Let's begin with the starting design, a 120-residue nanobody, and its target, a RelE/ParE family plasmid stabilization system protein from Capnocytophaga.

Target sequence: MEIIWSKGAIRSLNATLKYWIKHNKSDAYSKKLYKMVSDELSNLSEKIESKVLVPFFEPDKILIDKKYSIFYKVNWENNELLIVRFWDNRRNPANLKLKIKEL

Starting nanobody: QVQLQESGGGLVQAGGSLRLSCAASGSTKIFYMMDWDRQAPGKQRELVATITEEGFAFYADSVKGRFTISRDNAKNTVYLQMNSLKPEDTAVYYCNAEEDGDYGYGPEYWGQGTQVTVSS

Modelled complex:
């Protein structure tokens, strides 16, 4: 199924990628995280399309490396997987707001 | 004042290639993100590709493997190399640039668009 990135999801992921580059003075972890996210989204897309995974919530989420959540929505009519937000689970959950323009 | 200027659009046969460019003027800052969006007649504008300041790229699946986004931070310019073009790629292509801002929501700027027409 087609993976569609919202700009909000790209912004939130990029904030984390930049953070680790700055603190580590190296892009090695950020490259690894970027690949891990890409691989997990491909796996998620396959599982949803084959009905191995049926999302219950809208948006629903998956965990990445036990530390991060990716929030997503499925458009079954168009066979689309919309990536809504990337979130560091160590942050205060009260600050997690899914803005309408991210969709 | 920031101004975005797209170029490189035109008419091309299916299977052909085009390279779009978008130069930003009026800013000395490196943009946080730069994108290409497109809008076909009677359709909503859609995100085609995004590239971050650090060079991480994101693509719509419909163009993945055919299109490549790149940027030259020294020139404040973003490029879209479009290969294996299909009639479905026919649209006005818009450049977008976003400055870094509080909570990752800085000012956004849009170009006027460049027409890409792919004939069968």
């Amino acid at each position: 199924m087609e993976i569609i990135w919202s700009k909000g999801a790209i912004r939130s992921l990029n904030a984390t990628l930049k953070y680790w580059i700055k603190h580590n003075k190296s892009d090695a972890y950020s490259k690894k995280l970027y690949k891990m996210v890409s691989d997990e989204l491909s796996n998620l897309s396959e599982k949803i399309e084959s009905k191995v995974l049926v999302p219950f919530f809208e948006p629903d989420k998956i965990l990445i490396d036990k530390k991060y959540s990716i929030f997503y929505k499925v458009n079954w009519e168009n066979n689309e997987l919309l990536i809504v937000r990337f979130w560091d689970n160590r942050r205060n959950p009260a600050n997690l707001k899914l803005k309408i323009k991210e969709l | 004042q920031v101004q975005l200027q797209e170029s490189g659009g035109g008419l091309v046969q299916a299977g052909g290639s085009l390279r779009l460019s978008c130069a930003a003027s009026g800013s000395t800052k490196i943009f946080y993100m730069m994108d290409w969006d497109r809008q076909a007649p009677g359709k909503q504008r859609e995100l085609v590709a995004t590239i971050t300041e650090e060079g991480f790229a994101f693509y719509a699946d419909s163009v993945k493997g055919r299109f490549t986004i790149s940027r030259d931070n020294a020139k404040n310019t973003v490029y879209l190399q479009m290969n294996s073009l299909k009639p479905e790629d026919t649209a006005v292509y818009y450049c977008n640039a976003e400055e870094d801002g509080d909570y990752g929501y800085g000012p956004e700027y849009w170009g006027q668009g460049t027409q890409v027409t792919v004939s069968s």

Residues are numbered sequentially along each chain, not by an antibody scheme. Every structure and every change in binding here came from computation, and none was measured.

The nanobody sat against a largely helical surface. Its CDR2 laid F56 and F58 on a mostly hydrophobic patch, while its acidic D35, E53, E98, D100 and E108 paired with the target's K7, R11 and K18. In CDR1, Y32 hydrogen-bonded to target N14, and framework residue D61 reached a target strand at E2 and I3.

Each new design was made from the best so far, the current lead, and compared with it. All mutations were in the nanobody.

## Design 1: E98→D and E108→D

With E98→D and E108→D, the modelled complex seemed more loosely bound. These CDR3 glutamates had formed salt bridges, E98 with target R11 and E108 with target K7 and R11. Aspartate keeps the charge but is one carbon shorter, so reach may have mattered. No reliable pose emerged to check that.

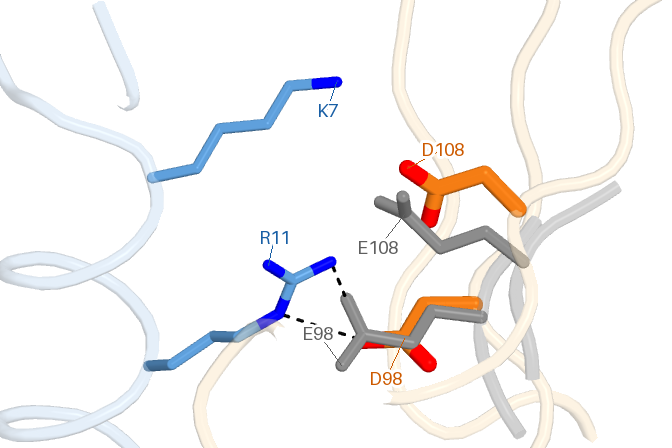
E98→D and E108→D near target K7 and R11, with old side chains gray, new ones orange and target residues blue. Dashes in these pictures mark polar contacts in a single prediction; the description keeps to bonds found in a majority of the models.

## Design 2: F56→L

The takeaway for F56→L was that predicted binding deteriorated sharply. In CDR2, F56 had rested against the target's L17, I21, S30, K31 and Y34. Leucine is hydrophobic too, but probably could not cover that surface like a flat ring, and the variant could not be placed with confidence.

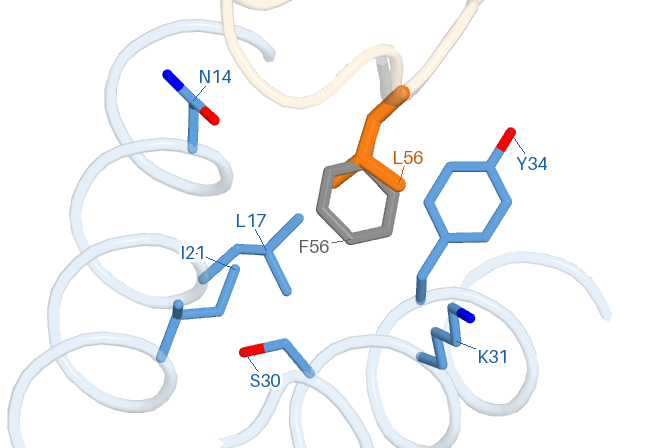
F56→L, laid onto the earlier pose, with target L17, I21, S30, K31 and Y34.

## Design 3: M33→Y and D100→Q

Against the target, the variant with M33→Y and D100→Q was predicted to perform far worse than the current lead. M33 in CDR1 had leaned on target R11, and D100 in CDR3 had paired with target K18. The pose became uncertain, and the bulkier ring, the lost charge or both could have been responsible.

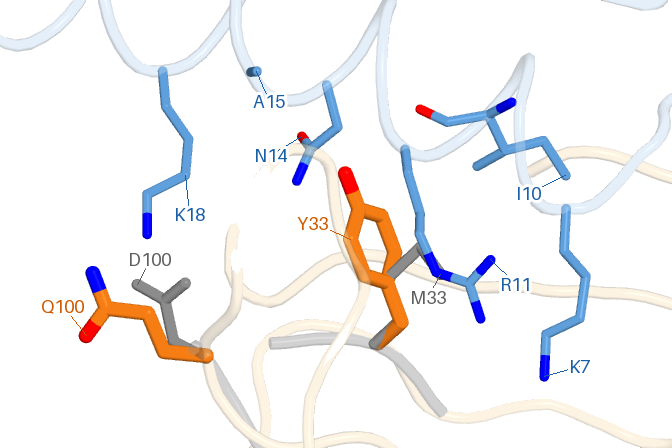
M33→Y and D100→Q, laid onto the earlier pose, near target R11 and K18.

## Design 4: T50→D and E108→I

With T50→D and E108→I, the computed complex seemed much more loosely bound. The first mutation put a charge where CDR2 had touched the target's hydrophobic I10. The second removed an acidic partner of target K7 and R11. Either looked costly, but no dependable pose emerged, and their effects could not be separated.

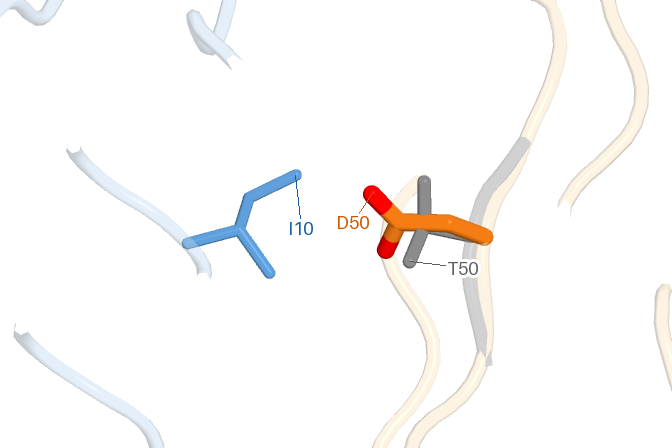
T50→D, laid onto the earlier pose, beside target I10.

## Design 5: Y59→D and N96→L

For Y59→D with N96→L, expected binding deteriorated. Y59 in CDR2 had only grazed target W5, whereas N96 in CDR3 had hydrogen-bonded to target K7. A leucine side chain cannot make that bond, though the new aspartate may also have hurt. The placement was unresolved, and the starting design remained the current lead.

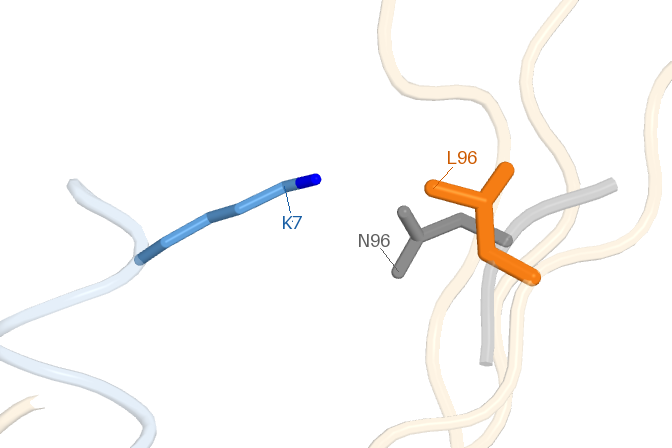
N96→L beside target K7.

## Design 6: E54→V

The E54→V variant was predicted to perform far better than the current lead. In CDR2, the charged glutamate had lain against the target's hydrophobic I21. Valine kept that contact and also nestled against target K18. A compact nonpolar group plausibly suited both the isoleucine and the lysine's hydrocarbon stem.

Other nanobody residues gained contacts too: Y32 with target R11, M33 with target K7, and T52 through a hydrogen bond to target N14. This design became the current lead.

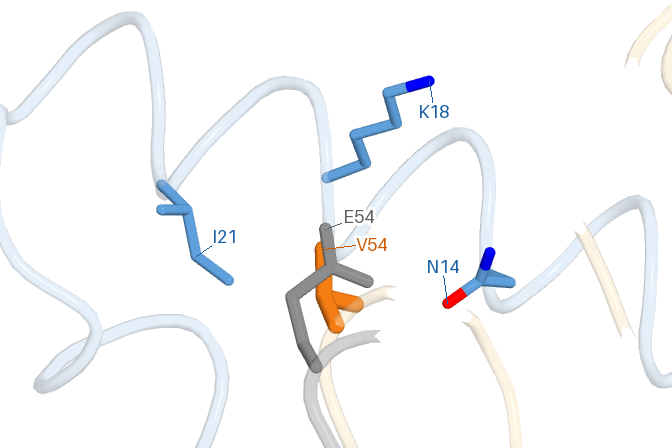
E54→V with target N14, K18 and I21.

## Design 7: F58→R

With F58→R, the modelled complex seemed far more loosely bound. The CDR2 phenylalanine had sat among the target's W5, I10, L13 and Y34. Arginine brought a flexible, charged chain to these aromatic and aliphatic neighbours, a likely mismatch, and no convincing pose was found.

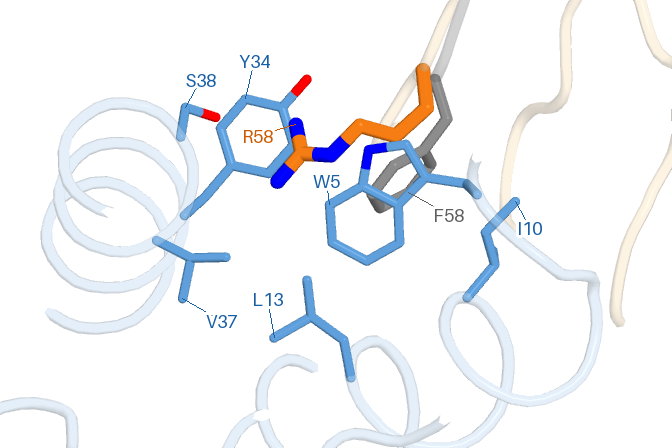
F58→R, laid onto the earlier pose, among target W5, I10, L13 and Y34.

## Design 8: F56→W and F58→N

The message from F56→W with F58→N was that predicted binding fell steeply. Tryptophan enlarged the ring facing target L17, S30, K31 and Y34, while asparagine put a small polar group in the hydrophobic site by target W5. The pose was unreliable, and this pairing could not tell us whether tryptophan alone would fit.

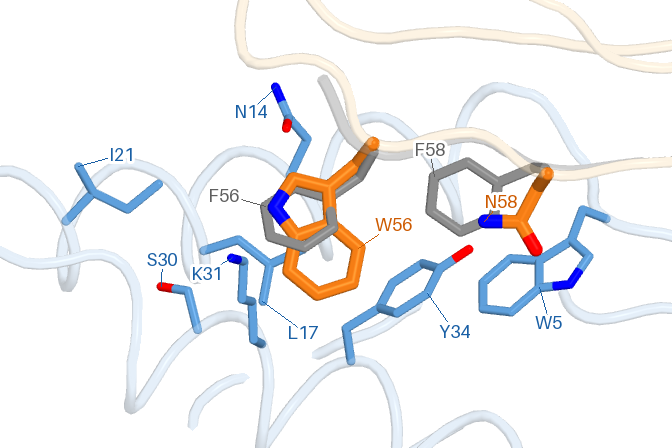
F56→W and F58→N, laid onto the earlier pose, with target W5, L17, S30, K31 and Y34.

## Design 9: Y32→W and Y105→L

The variant carrying Y32→W and Y105→L was expected to perform far worse than the current lead. Y32 had touched and hydrogen-bonded to both target N14 and R11, bonding to the latter's backbone. Y105 in CDR3 had lain against target R11 and K99 and bonded to target E102. Both replacements changed shape and removed a hydroxyl, but with no trustworthy pose the cause stayed open.

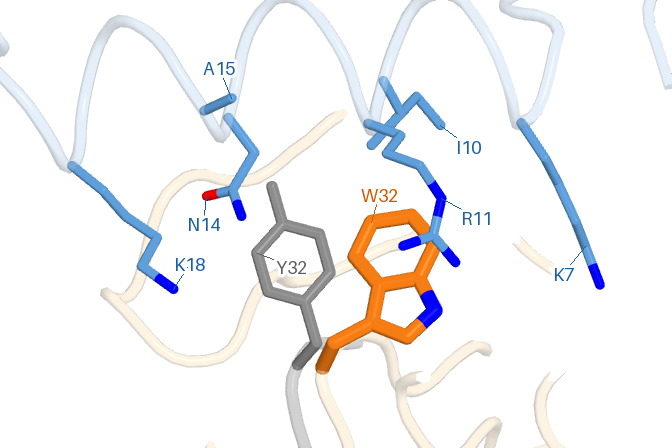
Y32→W near target R11 and N14.

## Design 10: F58→L

With F58→L, the computed complex seemed much less tightly bound, and its arrangement was uncertain. Leucine preserved the nonpolar character facing target W5, I10, L13 and Y34. So hydrophobicity alone was apparently not enough, and the ring's size and shape probably counted too.

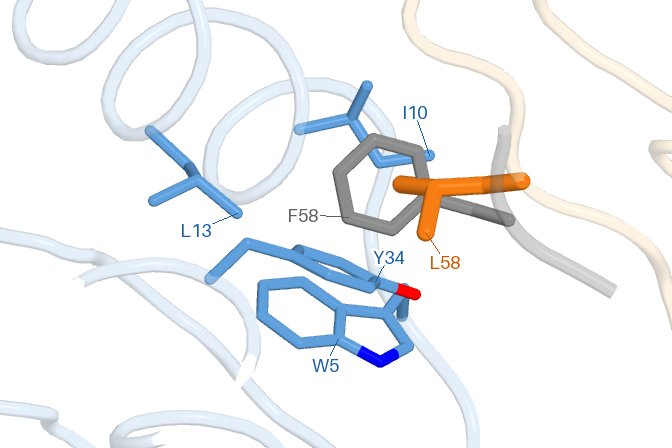
F58→L among target W5, I10, L13 and Y34.

## Design 11: E53→Q

The takeaway for E53→Q was that predicted binding deteriorated. This CDR2 glutamate had hydrogen-bonded to target N14 and lain against target K18, forming a salt bridge with it. Glutamine kept only a hydrogen bond to K18. Since the two side chains are nearly the same size, the missing charge was the likely cause.

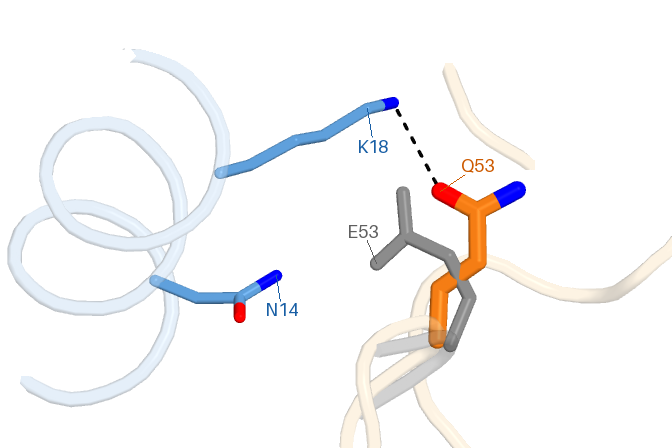
E53→Q with target N14 and K18.

## Design 12: V54→T

Against the target, the V54→T variant was predicted to do worse than the current lead. Threonine resembles valine, with a hydroxyl replacing one methyl. It still touched target I21 but lost target K18. Like the original glutamate, it suggested that a polar group suited this spot less well than plain hydrocarbon.

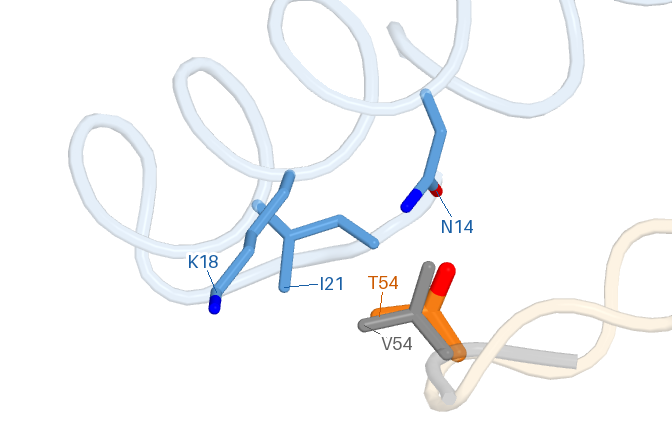
V54→T with target N14, K18 and I21.

## Design 13: Y32→N and A57→T

With Y32→N and A57→T, the modelled complex seemed more tightly bound. Asparagine gave up the tyrosine's contacts with target R11 but hydrogen-bonded to target N14 and K18, which its small amide is well suited to do. In CDR2, T57 kept alanine's backbone hydrogen bond to target Y34.

Meanwhile, nanobody T52 lost its hydrogen bond to N14, and E53 its packing against K18. The contacts therefore did not fully explain the gain, and neither mutation could take the credit alone. Both joined V54 in the new current lead.

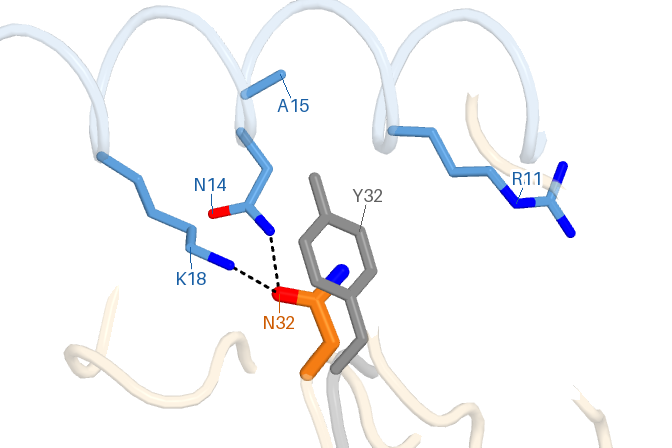
Y32→N with target R11, N14, A15 and K18.

## Design 14: F58→I

For F58→I, expected binding deteriorated sharply. Isoleucine still touched target W5 and I10 but no longer reached L13 or Y34, and nanobody D61 lost its packing against target I3. The nanobody's T52, V54 and Y105 gained contacts with target N14, K18 and K99 respectively, but these apparently could not make up for a partly filled hydrophobic site.

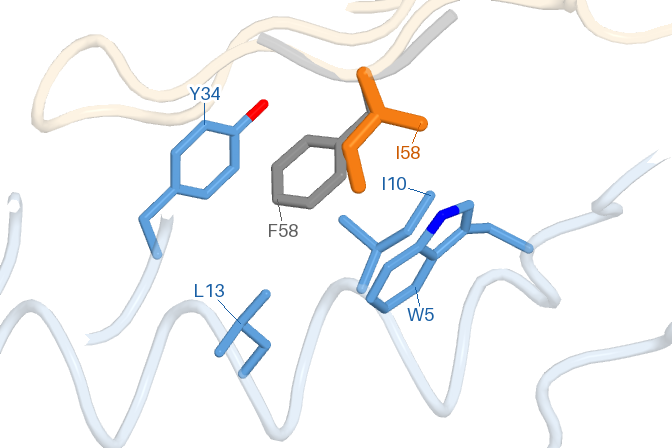
F58→I among target W5, I10, L13 and Y34.

## Design 15: E53→Q and F58→V

The variant with E53→Q and F58→V was predicted to fall far short of the current lead. Glutamine merely brushed target K18, where there had been a salt bridge, and valine reached only W5 and I10 in the target's hydrophobic site. Nanobody T52 regained its bond to target N14, while D61 again lost packing against target I3. Given the earlier single mutations, both changes probably contributed.

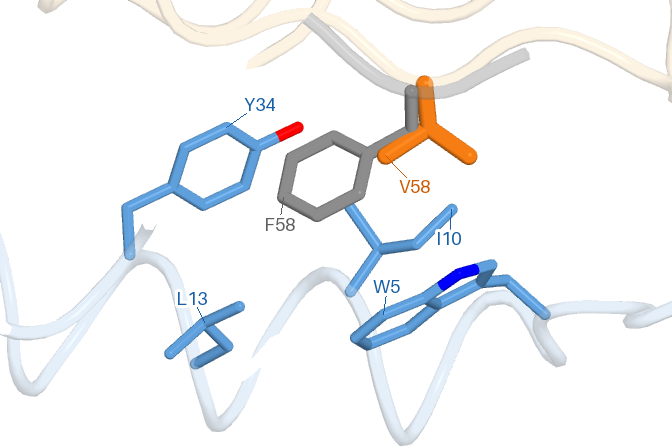
F58→V among target W5, I10, L13 and Y34.

## Design 16: F56→Y and F58→G

With F56→Y and F58→G, the computed complex seemed far more loosely bound and had no settled pose. Tyrosine added a hydroxyl to the ring beside target L17 and Y34, while glycine removed the side chain from the site at target W5 and I10. That vacancy might have been enough, so tyrosine could not be judged separately.

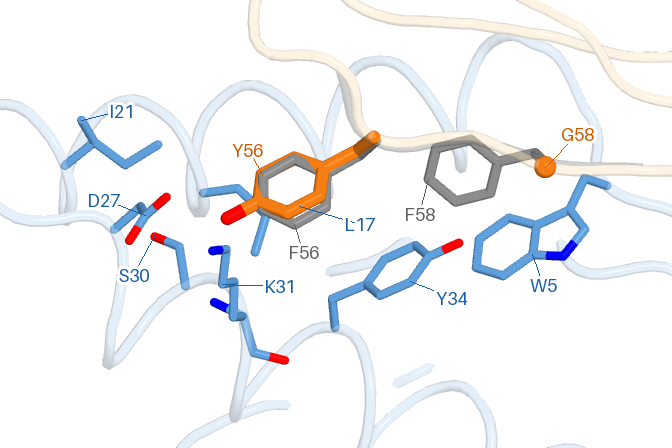
F56→Y and F58→G, laid onto the earlier pose, with target W5, L17, S30, K31 and Y34.

## Design 17: N32→Y and E53→D

The takeaway for N32→Y with E53→D was that predicted binding held steady. The restored tyrosine lost the bond to target K18, but lay against target R11 and N14 and hydrogen-bonded to N14 and the backbone of R11 and A15. Aspartate kept the salt bridge to K18, packed against it and bonded to N14, consistent with charge mattering more than length here.

Nanobody T52 and V54 also regained their links to target N14 and K18. These extra contacts brought no clear gain, and the current lead stayed.

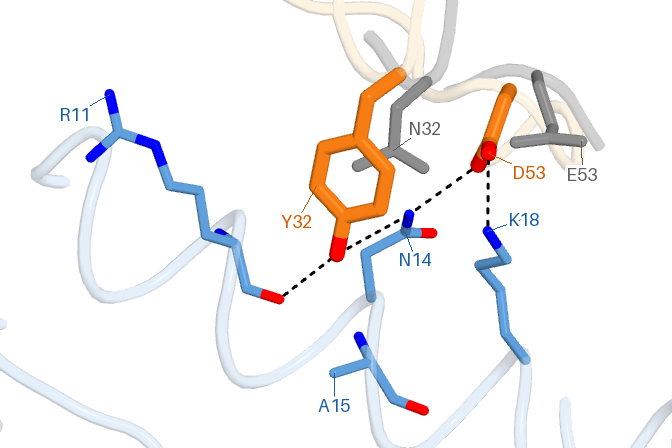
N32→Y and E53→D with target R11, N14, A15 and K18.

## Design 18: F56→R

The F56→R variant was predicted to perform far worse than the current lead, and could not be positioned reliably. The ring had covered target L17, S30, K31 and Y34. Arginine probably matched that surface poorly, and its positive charge may have been unwelcome near K31.

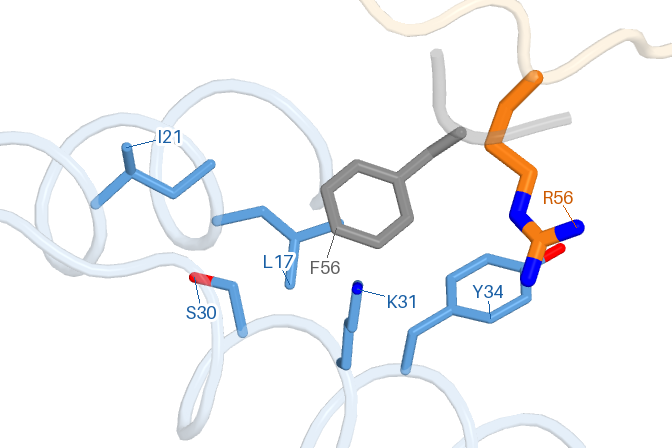
F56→R with target L17, I21, S30, K31 and Y34.

## What this target wants

The best design overall was design 13, carrying Y32→N, E54→V and A57→T. Its interface was modelled with confidence, and it was predicted to bind far better than the start.

Final nanobody: QVQLQESGGGLVQAGGSLRLSCAASGSTKIFNMMDWDRQAPGKQRELVATITEVGFTFYADSVKGRFTISRDNAKNTVYLQMNSLKPEDTAVYYCNAEEDGDYGYGPEYWGQGTQVTVSS

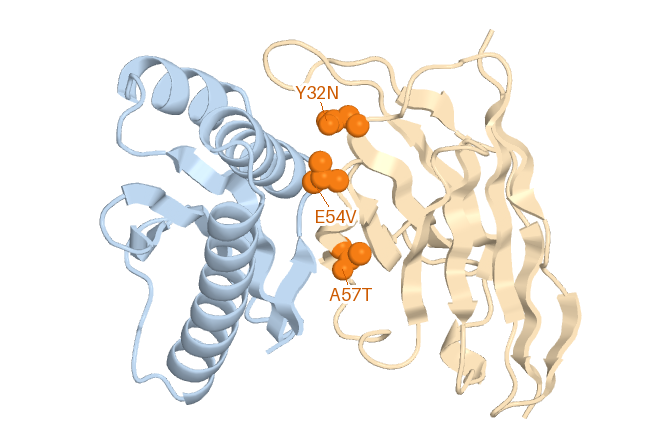
The whole final complex, with the target pale blue, the nanobody pale orange and side chains that differ from the start as orange spheres.

Above all, the predictions favored phenylalanine at nanobody positions 56 and 58, the first against target L17, S30, K31 and Y34, the second among target W5, I10, L13 and Y34. Every design that replaced either fared far worse, even with another hydrophobic residue. Beside target I21, they favored nonpolar valine at position 54 over glutamate or threonine.

Facing the target's positive charges, they favored an acid at position 53 for K18. They also supported keeping D100 for K18, and E98, E108 and N96 around K7 and R11, although those were changed only in paired mutations. Position 32 accommodated asparagine or tyrosine, each hydrogen-bonding to target N14, and T57 accompanied both.

The predictions argued against shrinking or charging the two rings, making position 54 polar, neutralizing the acid at 53, or shortening both CDR3 glutamates together. The design they favored covered the hydrophobic patch with rings and met the neighbouring lysines and arginine with acids that could reach them.